# Nanobody replacements against a TfoX/Sxy family protein

The target is a TfoX/Sxy family protein from an Actinomycetes bacterium.

Target sequence: MTDEPEAYRRLVEALLASDPAVSEAQMMGMPSLKLGSKMFGGLTGGHLVLRIGRGRAGELIESGRAKPFDPSGRDRPMKDWAMFPEPDDDWLALAEEAKGQTL

Starting nanobody, numbered sequentially along the chain: EVQLVESGGGLVQPGGSLRLSCAASGRTFSISVMGWFRQAPGQEREFVALIYSSDGRTDYSDSAKGRFTISRDNAKNTVYLQMNSLKPEDTGVYFCAAVGVGDYLTEYWGQGTQVTVSS

This is the structural model for those sequences.
């Protein structure tokens, strides 16, 4: 059994099946998702992170659906990104949205 | 850009210890995670240990748990790997790696330092 949430595996499989430009990769052993050469998502510490656009990320964070993605820990969140700490049925839809922003 | 420079490798007898260091340098940047990977001849590079900047969490491969300790000096962007109870199967080139945070997330790798465990 992998350490990845089942919801993450399901969204990856759905994206790979529907879009040949999507690929699965690793960043220092952490799962990541790319569209062409551009990374738009992945897992860090079991949490889904997505590059979903500044406006949308802000909405999700303000509403409590996501948390800021601050990978450096210095209170400098990446403004185009949002972090989703708990598996949710919405993960695929959110990942599709992030992919669309990457185009 | 970020440059990673490893040091501390060498020849050591089984049961011995080594401490590897990796200094990250470059213009204005933040590091989200640093870690160590290793590669034996004819094998793929494998994970050894990671440390996250955000909360100091660490992660170890099964082969490293209990024998190796990763630590970081956040002020200096330097990571250390204390390797104890070394075995011949620990032999390989040890690479430092980091994820830099700027406009993008970027993966950086050092050139590696050789560790040889042999009598």

All structures and binding effects here are computational predictions, not measurements.

## CDR3 and CDR2 at the rim

The D103→E variant of the binder is predicted to keep its affinity. In CDR3, D103 only grazes target M78, and the longer glutamate sits near the like charge of target D80. Binder Y104 gains contact with target R51 while binder Y52 loses target M30, so the changes may cancel. The starting sequence remains the template, the best design so far on which each variant is built.

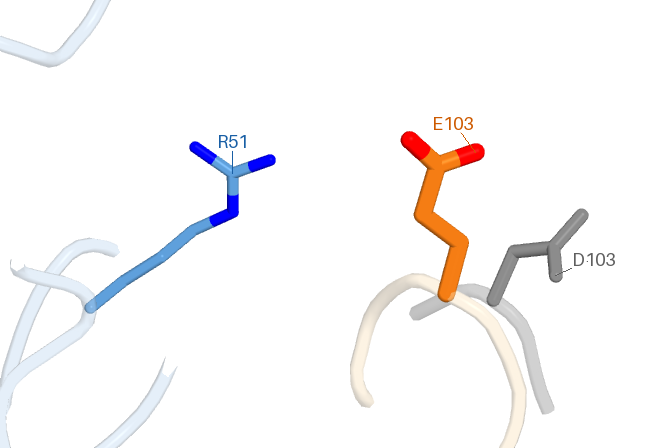
D103→E near target R51, with the old side chain in gray, the new one in orange and target residues in blue. Only one of the repeated predictions is pictured each time, with dashes for its possible hydrogen bonds; the text follows the consensus of the predictions, so the two can differ.

According to the structural model, R57→S leaves binding essentially unaffected. This CDR2 arginine just brushes target G45, and serine makes no lasting contact. The long, charged side chain seems to contribute little, and the template keeps it.

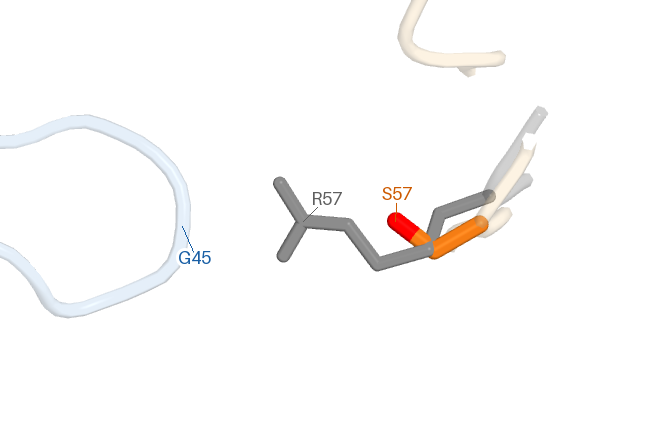
R57→S beside target G45.

## CDR3 and position 32 of CDR1

The model suggests that A98→M, D103→Y and E107→W together lower affinity. Of these CDR3 residues, A98 and D103 hardly reach the target, but E107 lies against target M27 and M28 and hydrogen-bonds to the M28 backbone. The variant cannot be placed reliably and is dropped. Three larger side chains may crowd the loop, though none can be singled out.

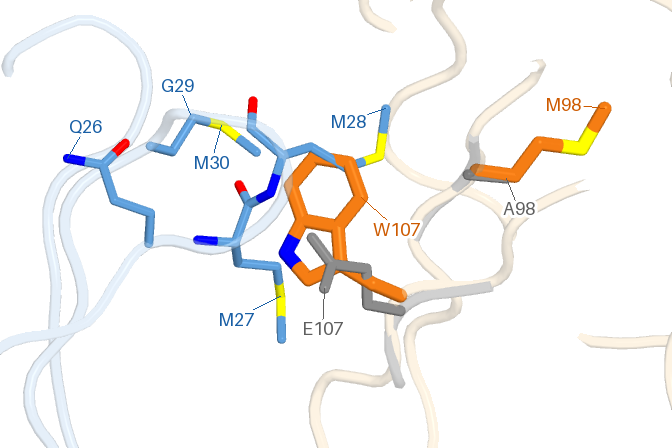
E107→W and A98→M laid onto the template's pose, by target residues Q26 to M30.

For S32→R with G102→D, the predicted verdict is an impaired binder. Binder S32 rests on target P71, and G102 in CDR3 skims target M78. With no trustworthy pose, I can only infer that charges suit these nonpolar neighbors poorly, or that CDR3 needs glycine's flexibility. Neither replacement is kept.

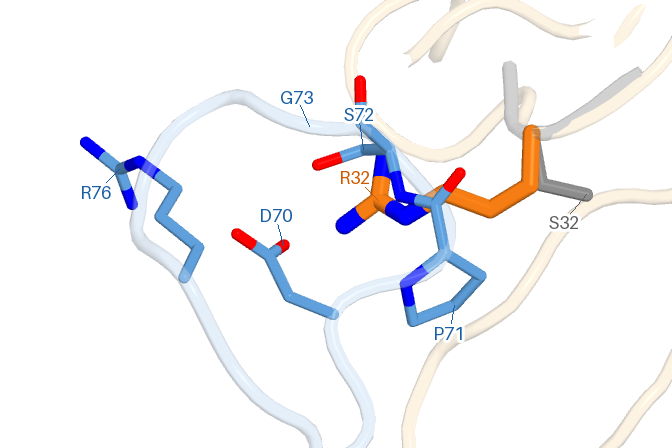
S32→R laid onto the template's pose, near target D70, P71, S72, G73 and R76.

The S32→W, L105→W variant is expected to hold about the same affinity. Binder W32 extends from target P71 to M30, T44 and F69. In CDR3, W105 retains leucine's contacts with target M27 and M39 but trades F69 and M78 for V49 and W81.

Hydrogen bonds appear from binder S54 to target P71 and from binder D103 to target R51. However, D103 also approaches the negative target D80, and binder E107 stops packing against target M28. Both sites seem to accept a large ring without net benefit, so the template stands.

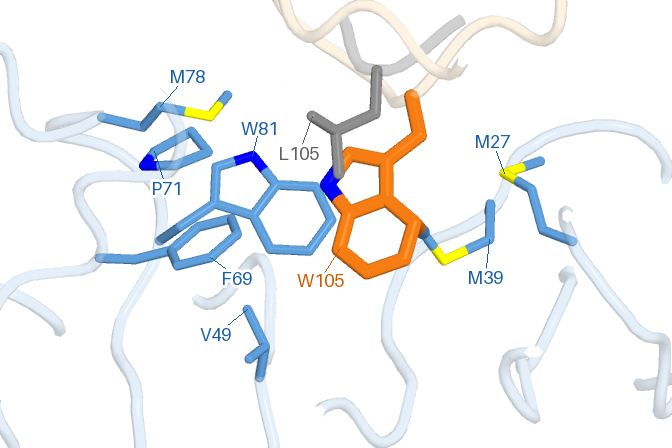
L105→W among target M27, M39, V49, F69, P71, M78 and W81.

In the structural model, S30→G with S32→F leaves binding about level. Position 30 in CDR1 stays marginal, while F32 adds target M30 to the P71 contact. Binder F29 gains target M78, and V101 gains target F69 and W81. Meanwhile binder L105 gives up F69 and M78, and Y52 gives up M30. The same hydrophobic surface seems largely to change hands, and the template stays.

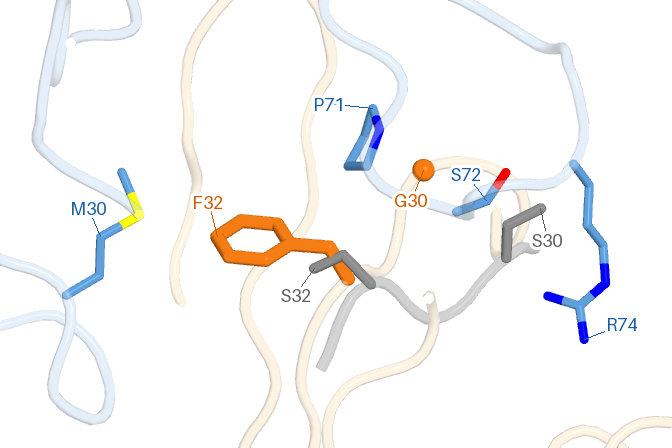
S32→F and S30→G with target M30, P71, S72 and R74.

The model suggests that A97→V plus G102→H leaves affinity lower than before. A97, at the base of CDR3, sits against target M28, and G102 only just reaches target M78. No dependable pose emerges, and the pair is discarded. Both variants that replace G102 fare worse, which hints that glycine matters, but each carries a second replacement.

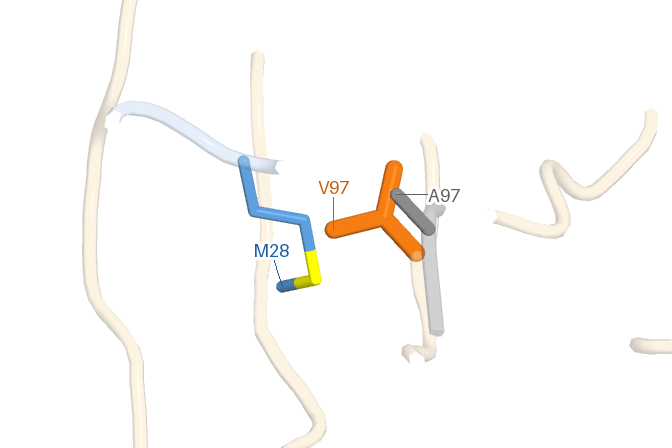
A97→V next to target M28.

## CDR1 and CDR2 along the target's 69–78 loop

For S53→T, the computed verdict is an equivalent binder. In CDR2, the serine leans on target S72, whereas threonine hydrogen-bonds to that residue's backbone. An exposed hydrogen bond often just replaces one made to water, which could explain the tie. The template retains serine.

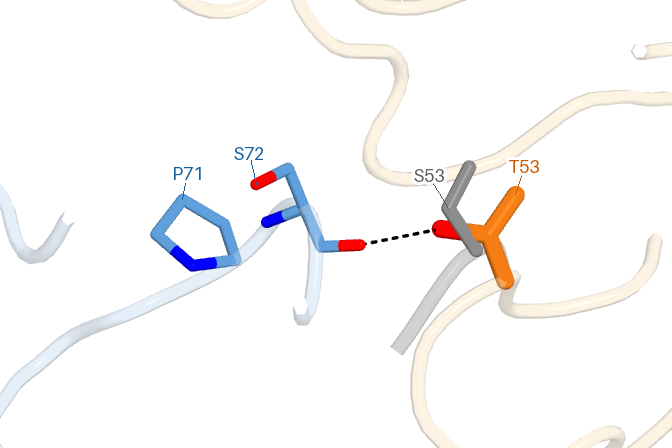
S53→T beside target P71 and S72.

The I31→Y, V33→M, E107→Y variant is predicted to lose affinity. In CDR1, I31 lightly touches target S72, and V33 lightly touches target M28 and M30. Tyrosine removes the glutamate that bonds to the target M28 backbone. The pose is too uncertain to interpret, and the variant is set aside. This is another loss involving a ring at 107, again confounded by other replacements.

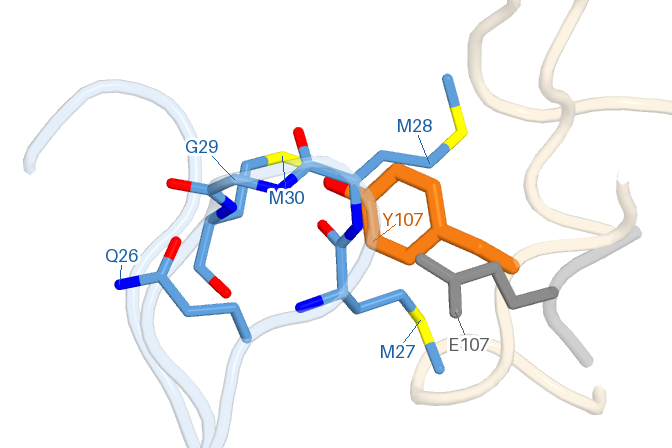
E107→Y laid onto the template's pose, by target residues Q26 to M30.

According to the structural model, S30→G alone makes no real difference to binding. Serine's faint contacts with target S72 and R74 disappear, so its hydroxyl appears dispensable. The template is unchanged.

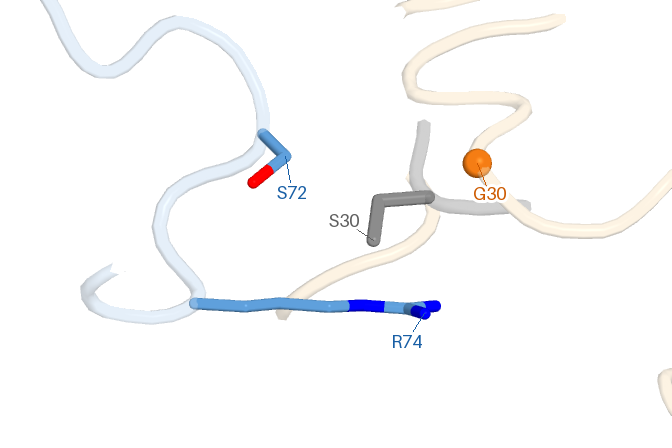
S30→G near target S72 and R74.

The model suggests that S30→R, S32→L and E107→L together leave affinity much higher than before. Binder R30 lies against target M78, probably using its aliphatic stem. L32 covers target M30, F69 and P71, where serine reached only P71. L107 stays on target M28, giving up glutamate's hydrogen bond and its contact with target M27.

The pose also shifts. Binder F29 makes a backbone hydrogen bond to target S72 and rests on target R76, while framework N77 hydrogen-bonds to target R74. Binder Y52 loses target M30, and L105 loses target F69 and M78. A better nonpolar fit and a more firmly held target loop are plausible reasons, but the credit belongs to the trio, which becomes the new template.

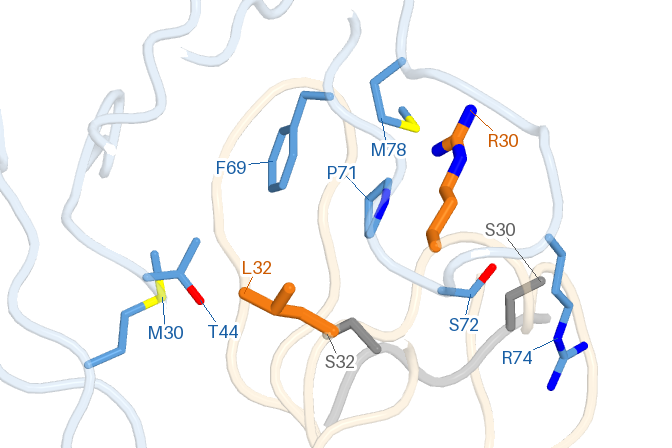
S32→L and S30→R with target M30, T44, F69, P71, S72, R74 and M78.

For T28→V with S53→I, the predicted verdict is an improved binder. Binder V28 in CDR1 remains as peripheral to target S72 and R74 as threonine was, and I53 keeps serine's contact with S72. Binder S54 now meets S72 too, and framework N74 gains a backbone hydrogen bond to target R74. The pair may seat the target loop more snugly, though their effects cannot be separated. Both join the template.

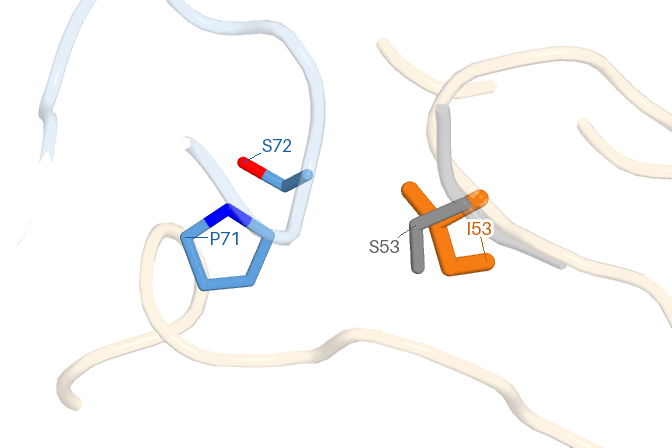
S53→I beside target P71 and S72.

## CDR3 position 105 and the target's methionine patch

The L105→V variant is predicted to lose a great deal of affinity. In the current template, L105 nestles among target M27, M39 and W81 and forms a backbone-to-backbone hydrogen bond with M39. With valine, the model finds no convincing pose. Since tryptophan was tolerated on the starting template, valine is probably too short for this site, or awkwardly branched near the backbone. Leucine stays.

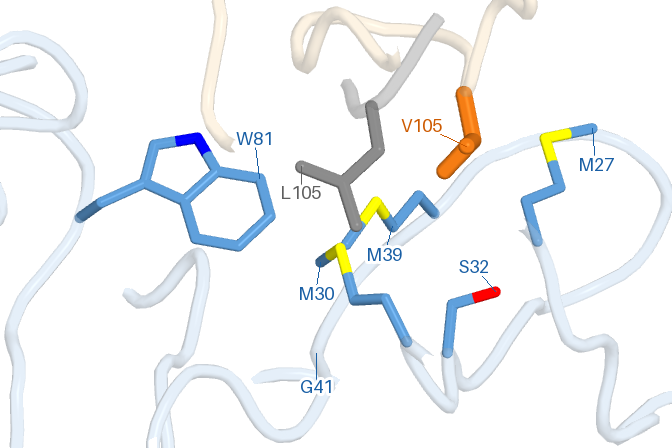
L105→V among target M27, M30, S32, M39, G41 and W81.

According to the structural model, L50→Y with S54→P sharply decreases binding. In CDR2, Y50 keeps leucine's contact with target M28 and adds G29. P54 leaves target S72 and only skims P71. Binder I53 also loses S72, and the backbone hydrogen bonds from binder F29 to target S72 and from binder N74 to target R74 vanish. Proline may distort CDR2, or tyrosine may push the partners apart. Neither is carried forward.

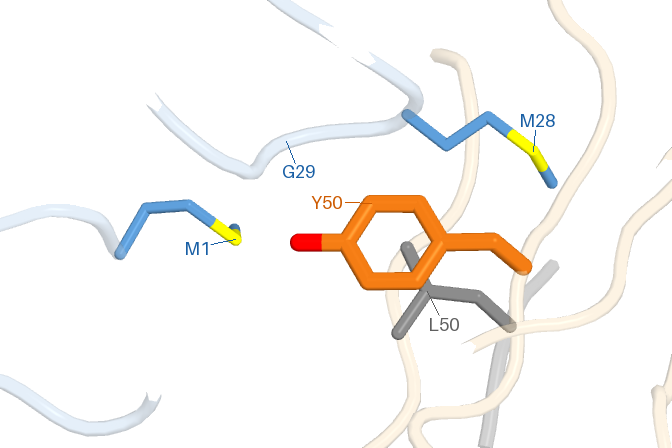
L50→Y near target M1, M28 and G29.

The model suggests that V33→I raises affinity. Valine in CDR1 hardly reaches target M28, whereas isoleucine packs against it, and binder F29 picks up target M78. The extra carbon probably fills a small gap beside M28, which binder F37, L50, A97, V99 and L107 also contact. I33 enters the template.

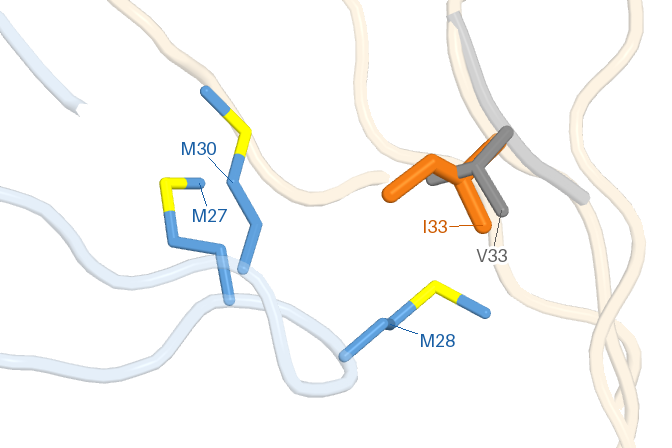
V33→I with target M27, M28 and M30.

For S54→R with L105→K, the computed verdict is a severely impaired binder. The nanobody adopts a different pose, in which R54 has no stable contact to replace serine's with target S72. K105 keeps target M30 but loses M27, M39 and W81, and its backbone bonds to target G45 instead of M39. The cost of burying a charge in that hydrophobic site is a likely cause, although R54 may contribute. The template stands.

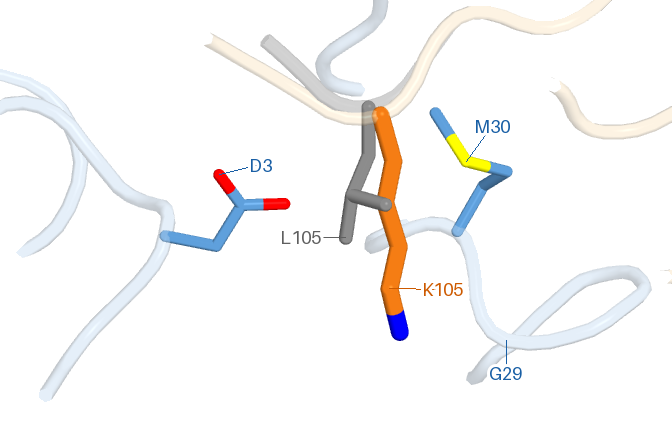
L105→K near target D3, G29 and M30, with the old binder laid onto the new pose.

The L32→F, S54→R, R57→G variant is expected to lose affinity. Binder F32 meets the same target M30, F69 and P71 as leucine. R54 forms a salt bridge with target D70, hydrogen-bonds to its backbone and lies against target S72 and G73. G57 drops arginine's faint contacts.

Binder Y104 gains a hydrogen bond to the backbone of target L103, while binder V101 loses target P71. These contacts look mostly favorable and do not explain the decline. The variant is not kept.

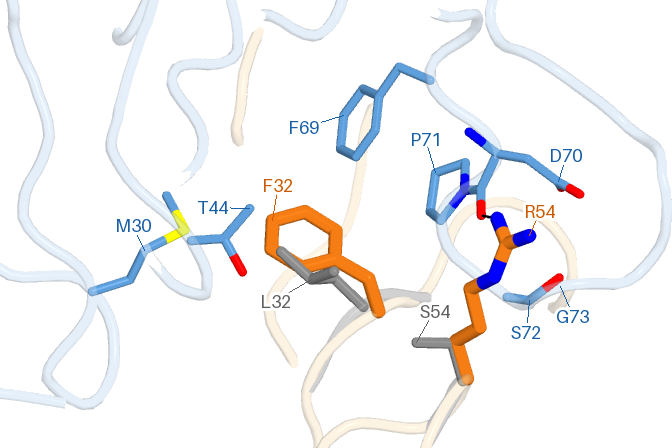
L32→F and S54→R with target M30, T44 and residues F69 to G73.

## What the target wants from a binder

The best design carries T28→V, S30→R, S32→L, V33→I, S53→I and E107→L. It has a confidently modelled interface and is predicted to bind far better than the start.

Final sequence: EVQLVESGGGLVQPGGSLRLSCAASGRVFRILIMGWFRQAPGQEREFVALIYISDGRTDYSDSAKGRFTISRDNAKNTVYLQMNSLKPEDTGVYFCAAVGVGDYLTLYWGQGTQVTVSS

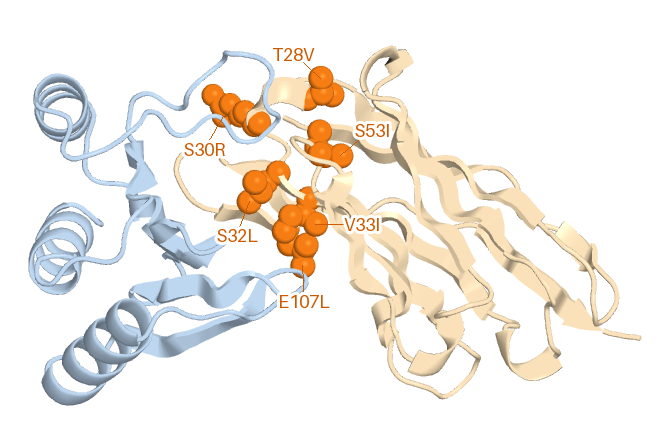
The final complex, with the target in pale blue, the binder in pale orange and side chains that differ from the start as orange spheres.

The predictions favor close, mostly aliphatic packing against the target's methionines. Binder position 105 does well with leucine, which contacts target M27, M30, M39 and W81 while its backbone pairs with M39. Target M28 is best served by a nonpolar surround, including isoleucine at binder 33 and leucine at 107. Binder L32 and V101 cover target F69 and P71, and Y104 spreads over target K38, M39, F40, R51 and T102.

Along the target's 69–78 loop, the favored arrangement puts binder F29 and R30 against M78 and binder I53 and S54 against S72. Hydrogen bonds from binder F29, N74 and N77 hold target S72 and R74. Of the retained replacements, only V33→I was tested alone, so the others are supported as groups.

The predictions argue most directly against shortening binder L105 to valine. With less certainty, because these came in combinations, they disfavor lysine at 105, arginine at 32, rings at 50 or 107, proline or arginine at 54, and replacing G102. Extra aromatic bulk at 32, or one more hydrogen bond or salt bridge, does not by itself signal higher predicted affinity.